User: The target is a radical SAM protein from Methanomethylovorans sp.

Target sequence: MRLINIAETEGQIRMEFAGCNMKCPYCVHIHQLFTDVLLDKALEFARSSAMKTIYLGGAEPTLQKELLPLLEGLHDAGKQVLLKSNGMKPDVIEQSLPFVHGIVLEIKAPLDDVDGLMELTGMSRERTEKYIDLLKQSLAIAKQKWLRVWLRVIPEFVNKDSIYRILPDVEGADEMMLYQFMSKTDFDRPFLGHVGPTPSWEELEELGIIAMEKIPKVILLGEKGRIVLGK

Starting minibinder: MTLTFDLRGRRIPLDLSGRLRRVGDIVTRTATHDGIEYSVTQSLYRQSPDTVTVTAFWGDDYDRREISRADYDRYLAAAR

Reply: All structures and binding effects here come from prediction, not laboratory measurement.

User: What does the binder swap D60→Y do to binding strength?

Reply: Predicted strength increases, making this the current lead. Loop residue D60 formed a salt bridge with target R148. As the binder repositions, tyrosine gives that up but still hydrogen-bonds to target Y55 and lies against W150 and Y179. A ring plausibly suits these aromatic neighbors.

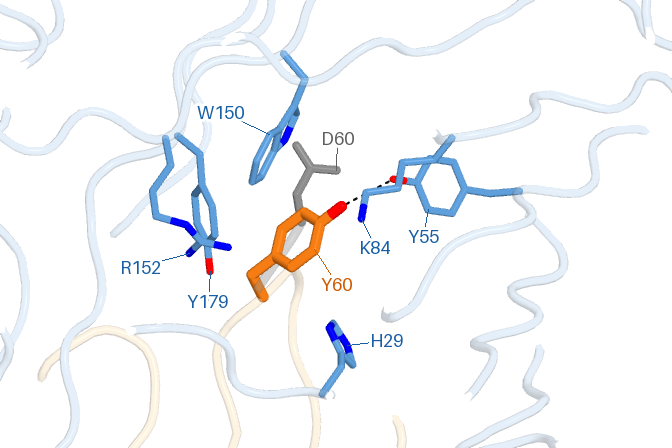
D60→Y near target Y55, W150 and Y179, with the old side chain gray, the new orange and target residues blue. The close-ups each come from a single predicted structure, whose polar contacts are dashed; some don't hold up in repeat predictions, and the text doesn't count them.

User: Is Y62→W predicted to be the better binder?

Reply: No, it is predicted worse. Both strand residues touch target V28 and bond through their backbone to K184, so the contacts leave the decline unexplained.

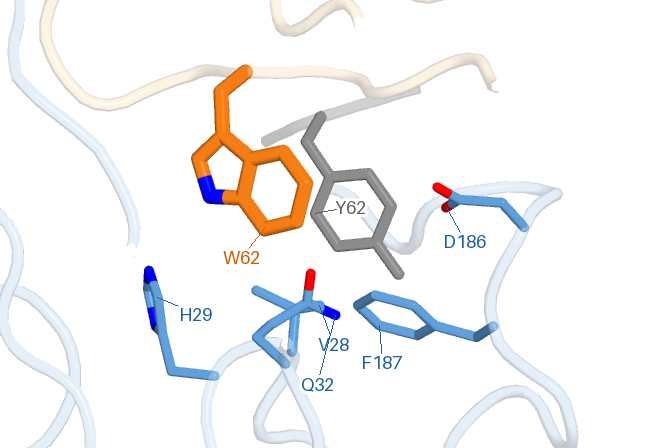
Y62→W near target V28, H29 and Q32.

User: Would Y38→F bind weaker or stronger?

Reply: Much weaker, the prediction says. This strand position only grazes the target around T9, yet removing its hydroxyl moves the binder, and binder T41 loses its hydrogen bond to target N5. The tyrosine may support the binder's own shape.

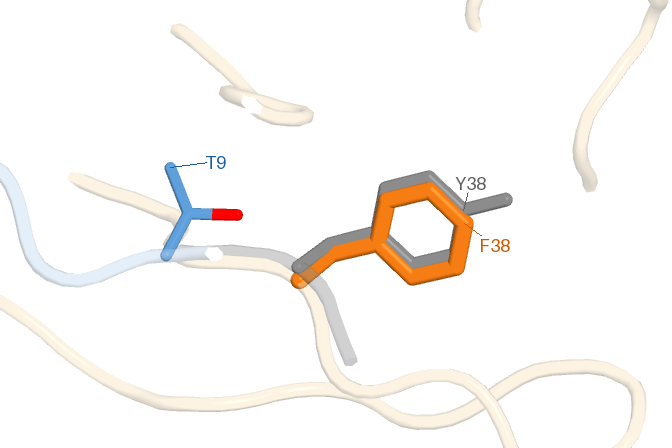
Y38→F near target T9.

User: What is the expected outcome of S43→V with Y62→R?

Reply: Binding is likely improved, and this variant becomes the current lead. Strand residue S43 had no lasting contact, whereas valine meets target T35. Arginine trades tyrosine's contacts with target V28 and K184 for a salt bridge to E16, despite the positive R14 nearby. Either swap could be responsible.

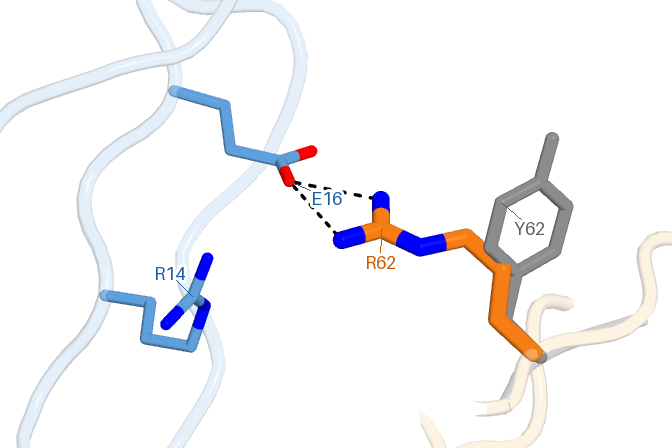
Y62→R near target R14 and E16.

User: How do L7→K and R21→E affect binding?

Reply: Predicted strength drops sharply. L7 only brushed target K184, and lysine finds no stable partner. R21, on a strand, paired with target E8 and hydrogen-bonded to S48 and the F45 backbone; glutamate merely touches F45. Reversing the charge near E8 is a plausible cause, though the swaps are not separated.

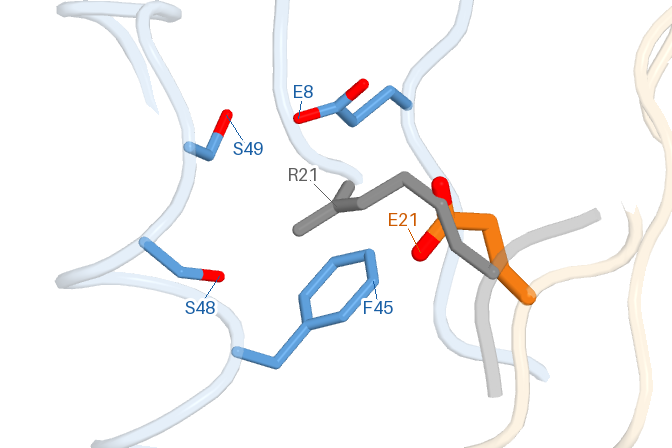
R21→E near target E8, F45 and S48.

User: Does I26→L with G59→A make a better binder?

Reply: No, it is predicted far worse, with no reliable placement on the target. Strand residue I26 nestled among target L3, N5, I6 and T35, while G59 skimmed T9 and E10. Altered branching or a stiffer loop might be to blame.

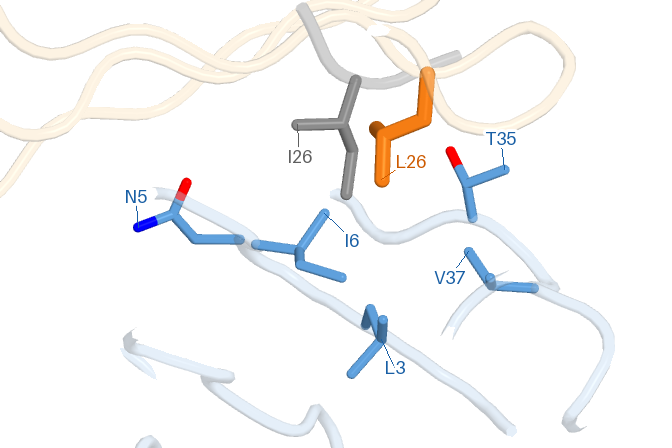
I26→L near target L3, N5, I6 and T35.

User: Would V23→W with Y45→W bind weaker or stronger?

Reply: Far weaker, by prediction. At strand position 23, tryptophan keeps target K41 and F45 and adds E44, but loses I6. In the loop, Y45 hydrogen-bonded to the target's I4 backbone and rested against L33 and F34; its replacement only skirts F34 and T35. Either larger ring may fit poorly.

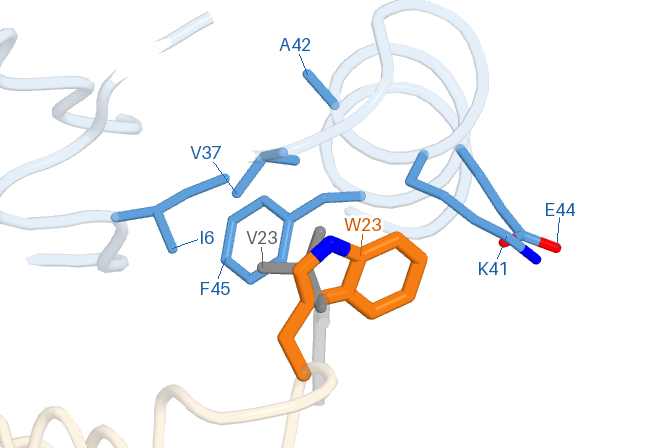
V23→W near target I6, K41, E44 and F45.

User: What should I expect from I26→R?

Reply: Binding is likely severely impaired, and the modelled complex becomes uncertain. A long, charged side chain probably suits the largely nonpolar patch around target L3 and I6 poorly.

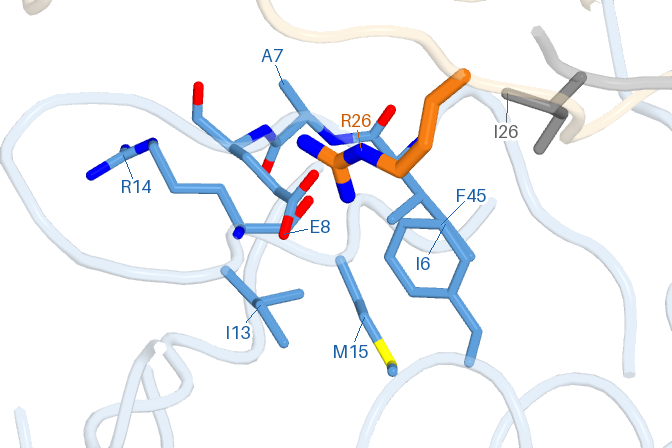
I26→R, overlaid on the earlier pose, near target I6, A7 and E8.

User: What is the impact of T41→I with Y45→F?

Reply: Predicted strength falls steeply, leaving no dependable binding arrangement. Both swaps remove a hydroxyl: strand residue T41 hydrogen-bonded to target N5, and Y45 to the I4 backbone. Either loss could matter.

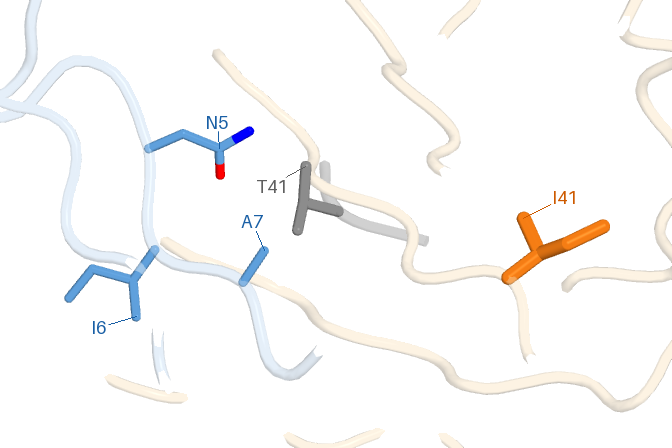
T41→I, overlaid on the earlier pose, near target N5, I6 and A7.

User: Is Y45→I predicted to be better?

Reply: No, it is predicted much worse, and where it would sit is unclear. Isoleucine can neither make tyrosine's hydrogen bond nor offer a flat ring to target L33 and F34, which may explain the loss.

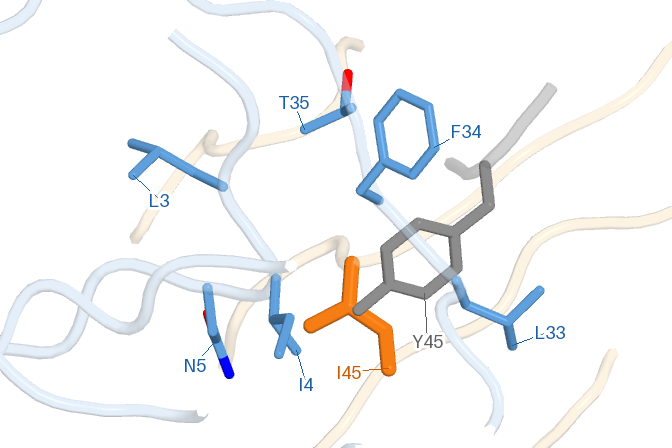
Y45→I, overlaid on the earlier pose, near target I4, L33 and F34.

User: Would T28→S bind weaker or stronger?

Reply: Probably neither; the predictions are roughly equal, so the current lead stays. On this strand, threonine touched target F45, while serine hydrogen-bonds to the I6 backbone. The methyl group seems dispensable.

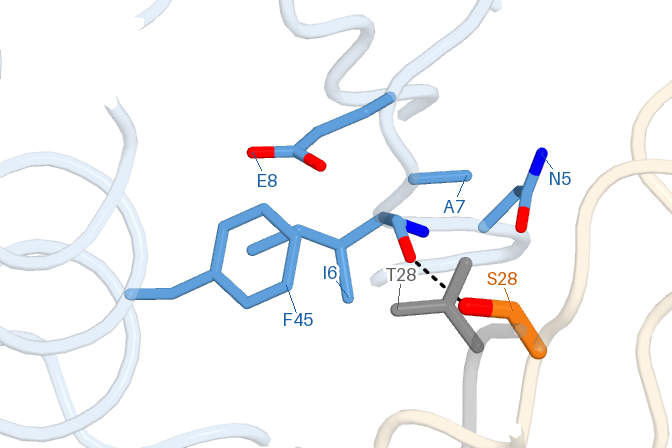
T28→S near target I6 and F45.

User: What is the expected result of G59→H?

Reply: Binding is likely improved, and this becomes the current lead. Glycine hardly reached target T9 and E10. Histidine hydrogen-bonds to E10 and leans against L221, and binder R10 gains a bond to the target's E223 backbone. A polar ring plausibly serves both the acidic and the nonpolar neighbor.

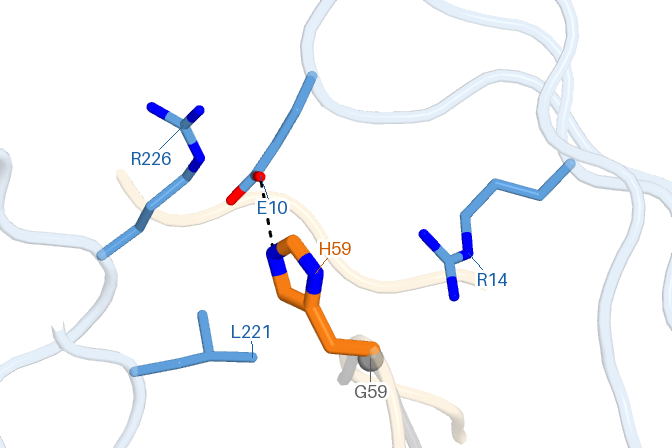
G59→H near target E10 and L221.

User: How does Q42→F change binding?

Reply: Predicted strength decreases greatly, with no trustworthy docking. Strand residue Q42 had no persistent target partner, so contacts cannot explain this. Phenylalanine may disturb the binder's fold.

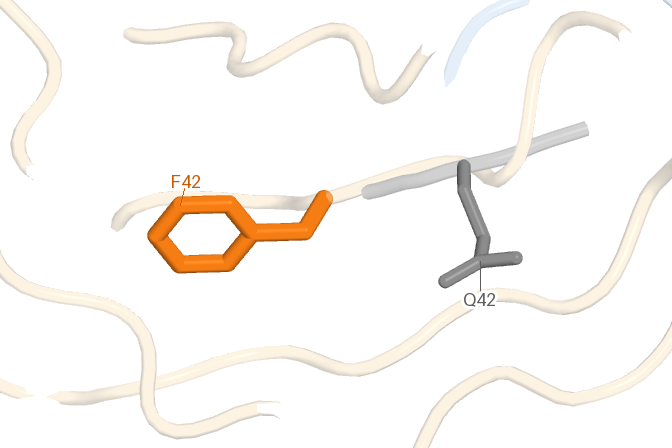
Q42→F, overlaid on the earlier pose, with no target residue close enough to draw.

User: Does R64→H give a better binder?

Reply: No, it is predicted far worse, and its position on the target is unresolved. From its strand, R64 hydrogen-bonded to the target's H31 backbone. Histidine is shorter and mostly uncharged, and may fail to reach.

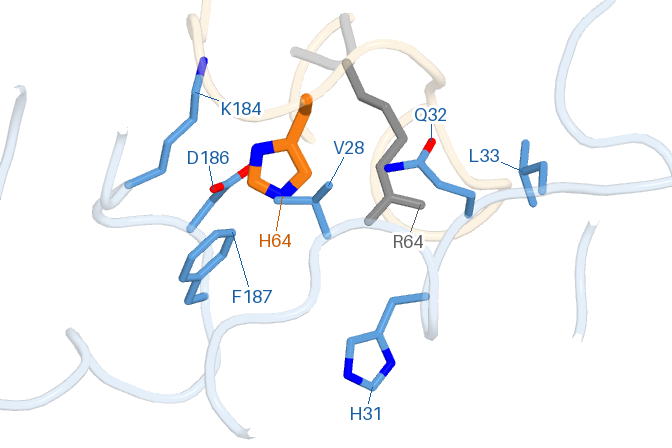
R64→H, overlaid on the earlier pose, near target H31 and Q32.

User: Would R62→F bind weaker or stronger?

Reply: Much weaker is the prediction, without a convincing complex. In the current lead, R62 lies along target V28 and Q32 and hydrogen-bonds to the V28 backbone, which a phenylalanine side chain cannot do. Tryptophan also fared poorly here despite having a donor, so shape may matter too.

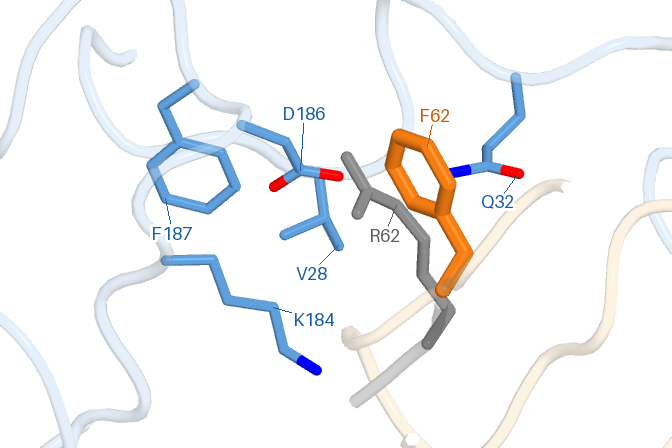
R62→F, overlaid on the earlier pose, near target V28, Q32 and K184.

User: What outcome is expected for Y60→L?

Reply: Binding is likely impaired. Leucine retains target L221 but loses the Y55 hydrogen bond and the contacts with W150 and Y179. The binder also moves, detaching its R8 and R10 from target E223. Nonpolar bulk alone seems insufficient here.

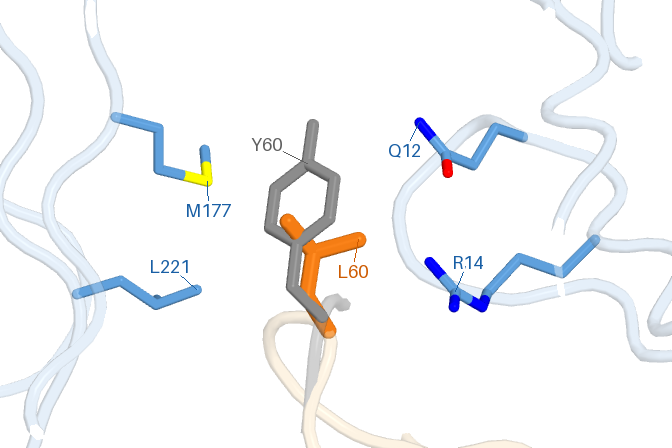
Y60→L near target M177 and L221.

User: What does Y45→L do?

Reply: Predicted strength decreases heavily, and no binding mode is credible. In the current lead, Y45 hydrogen-bonds to the target's F34 backbone and touches T35. Leucine, like isoleucine, lacks the ring and hydroxyl that this spot appears to favor.

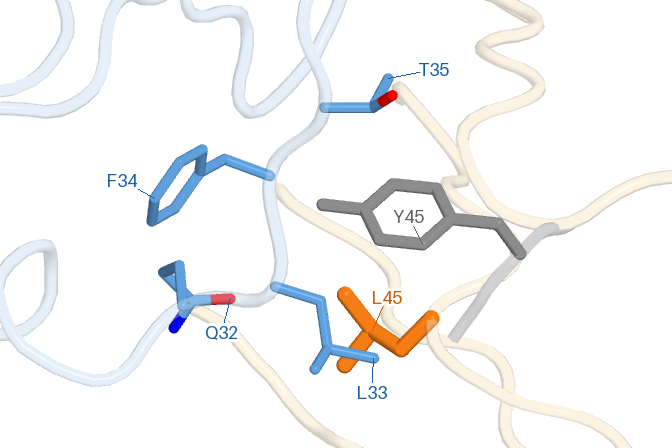
Y45→L, overlaid on the earlier pose, near target L33, F34 and T35.

User: Is I26→M with I36→F predicted to be better?

Reply: No, it is predicted comparable, and neither swap is kept. Methionine preserves contact with target L3, I6 and T35, exchanging V37 for I4 and N5, so a flexible nonpolar chain seems acceptable. Strand residue I36 only grazed target E10 and G225, and phenylalanine engages nothing consistently. Opposing effects could be canceling.

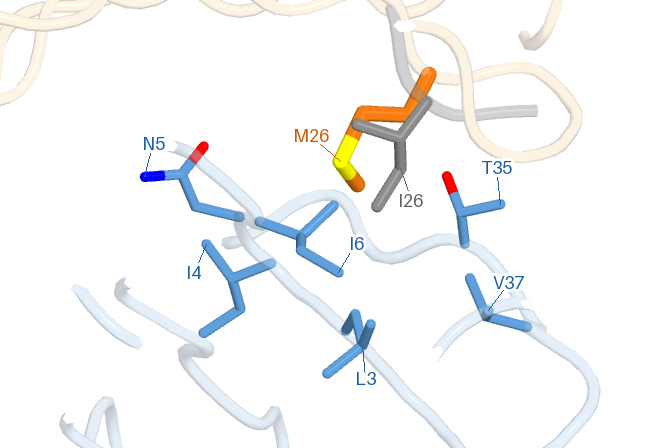
I26→M near target L3, I6 and T35.

User: Which design is best overall?

Reply: The variant carrying S43→V, G59→H, D60→Y and Y62→R, which is predicted to bind far better than the start.

Final sequence: MTLTFDLRGRRIPLDLSGRLRRVGDIVTRTATHDGIEYSVTQVLYRQSPDTVTVTAFWHYDRDRREISRADYDRYLAAAR

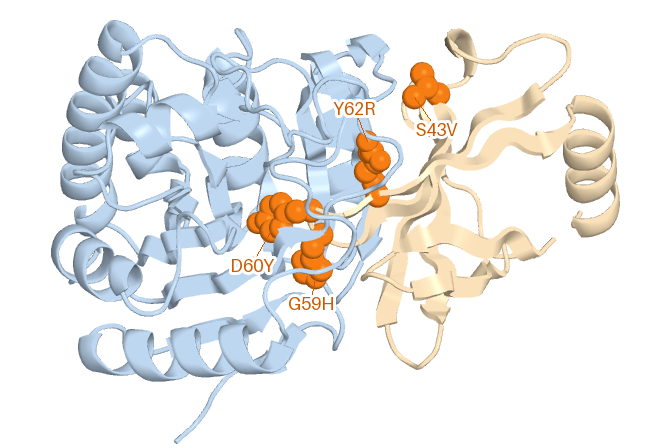
The final complex, with the target pale blue, the binder pale orange and the changed side chains as orange spheres.

User: What does this target want from a binder?

Reply: The predictions favor tyrosine at binder position 60, against the target's aromatic Y55, W150 and Y179, and histidine at 59, between target E10 and L221. They favor tyrosine at 45 and arginines at 62 and 64, all bonding to the target's backbone between V28 and F34. Position 26 suits isoleucine, or perhaps methionine, against target L3 and I6, while 28 accepts threonine or serine.

Evidence from paired swaps is less certain, but supports valines at binder positions 23 and 43, arginine at 21 facing target E8, and threonine at 41 facing target N5.

The predictions argue against arginine at 26, histidine at 64, tryptophan or phenylalanine at 62, and aliphatic replacements at 45 or 60. They also favor keeping binder Y38 and Q42, where phenylalanine is costly even though neither residue has much contact with the target.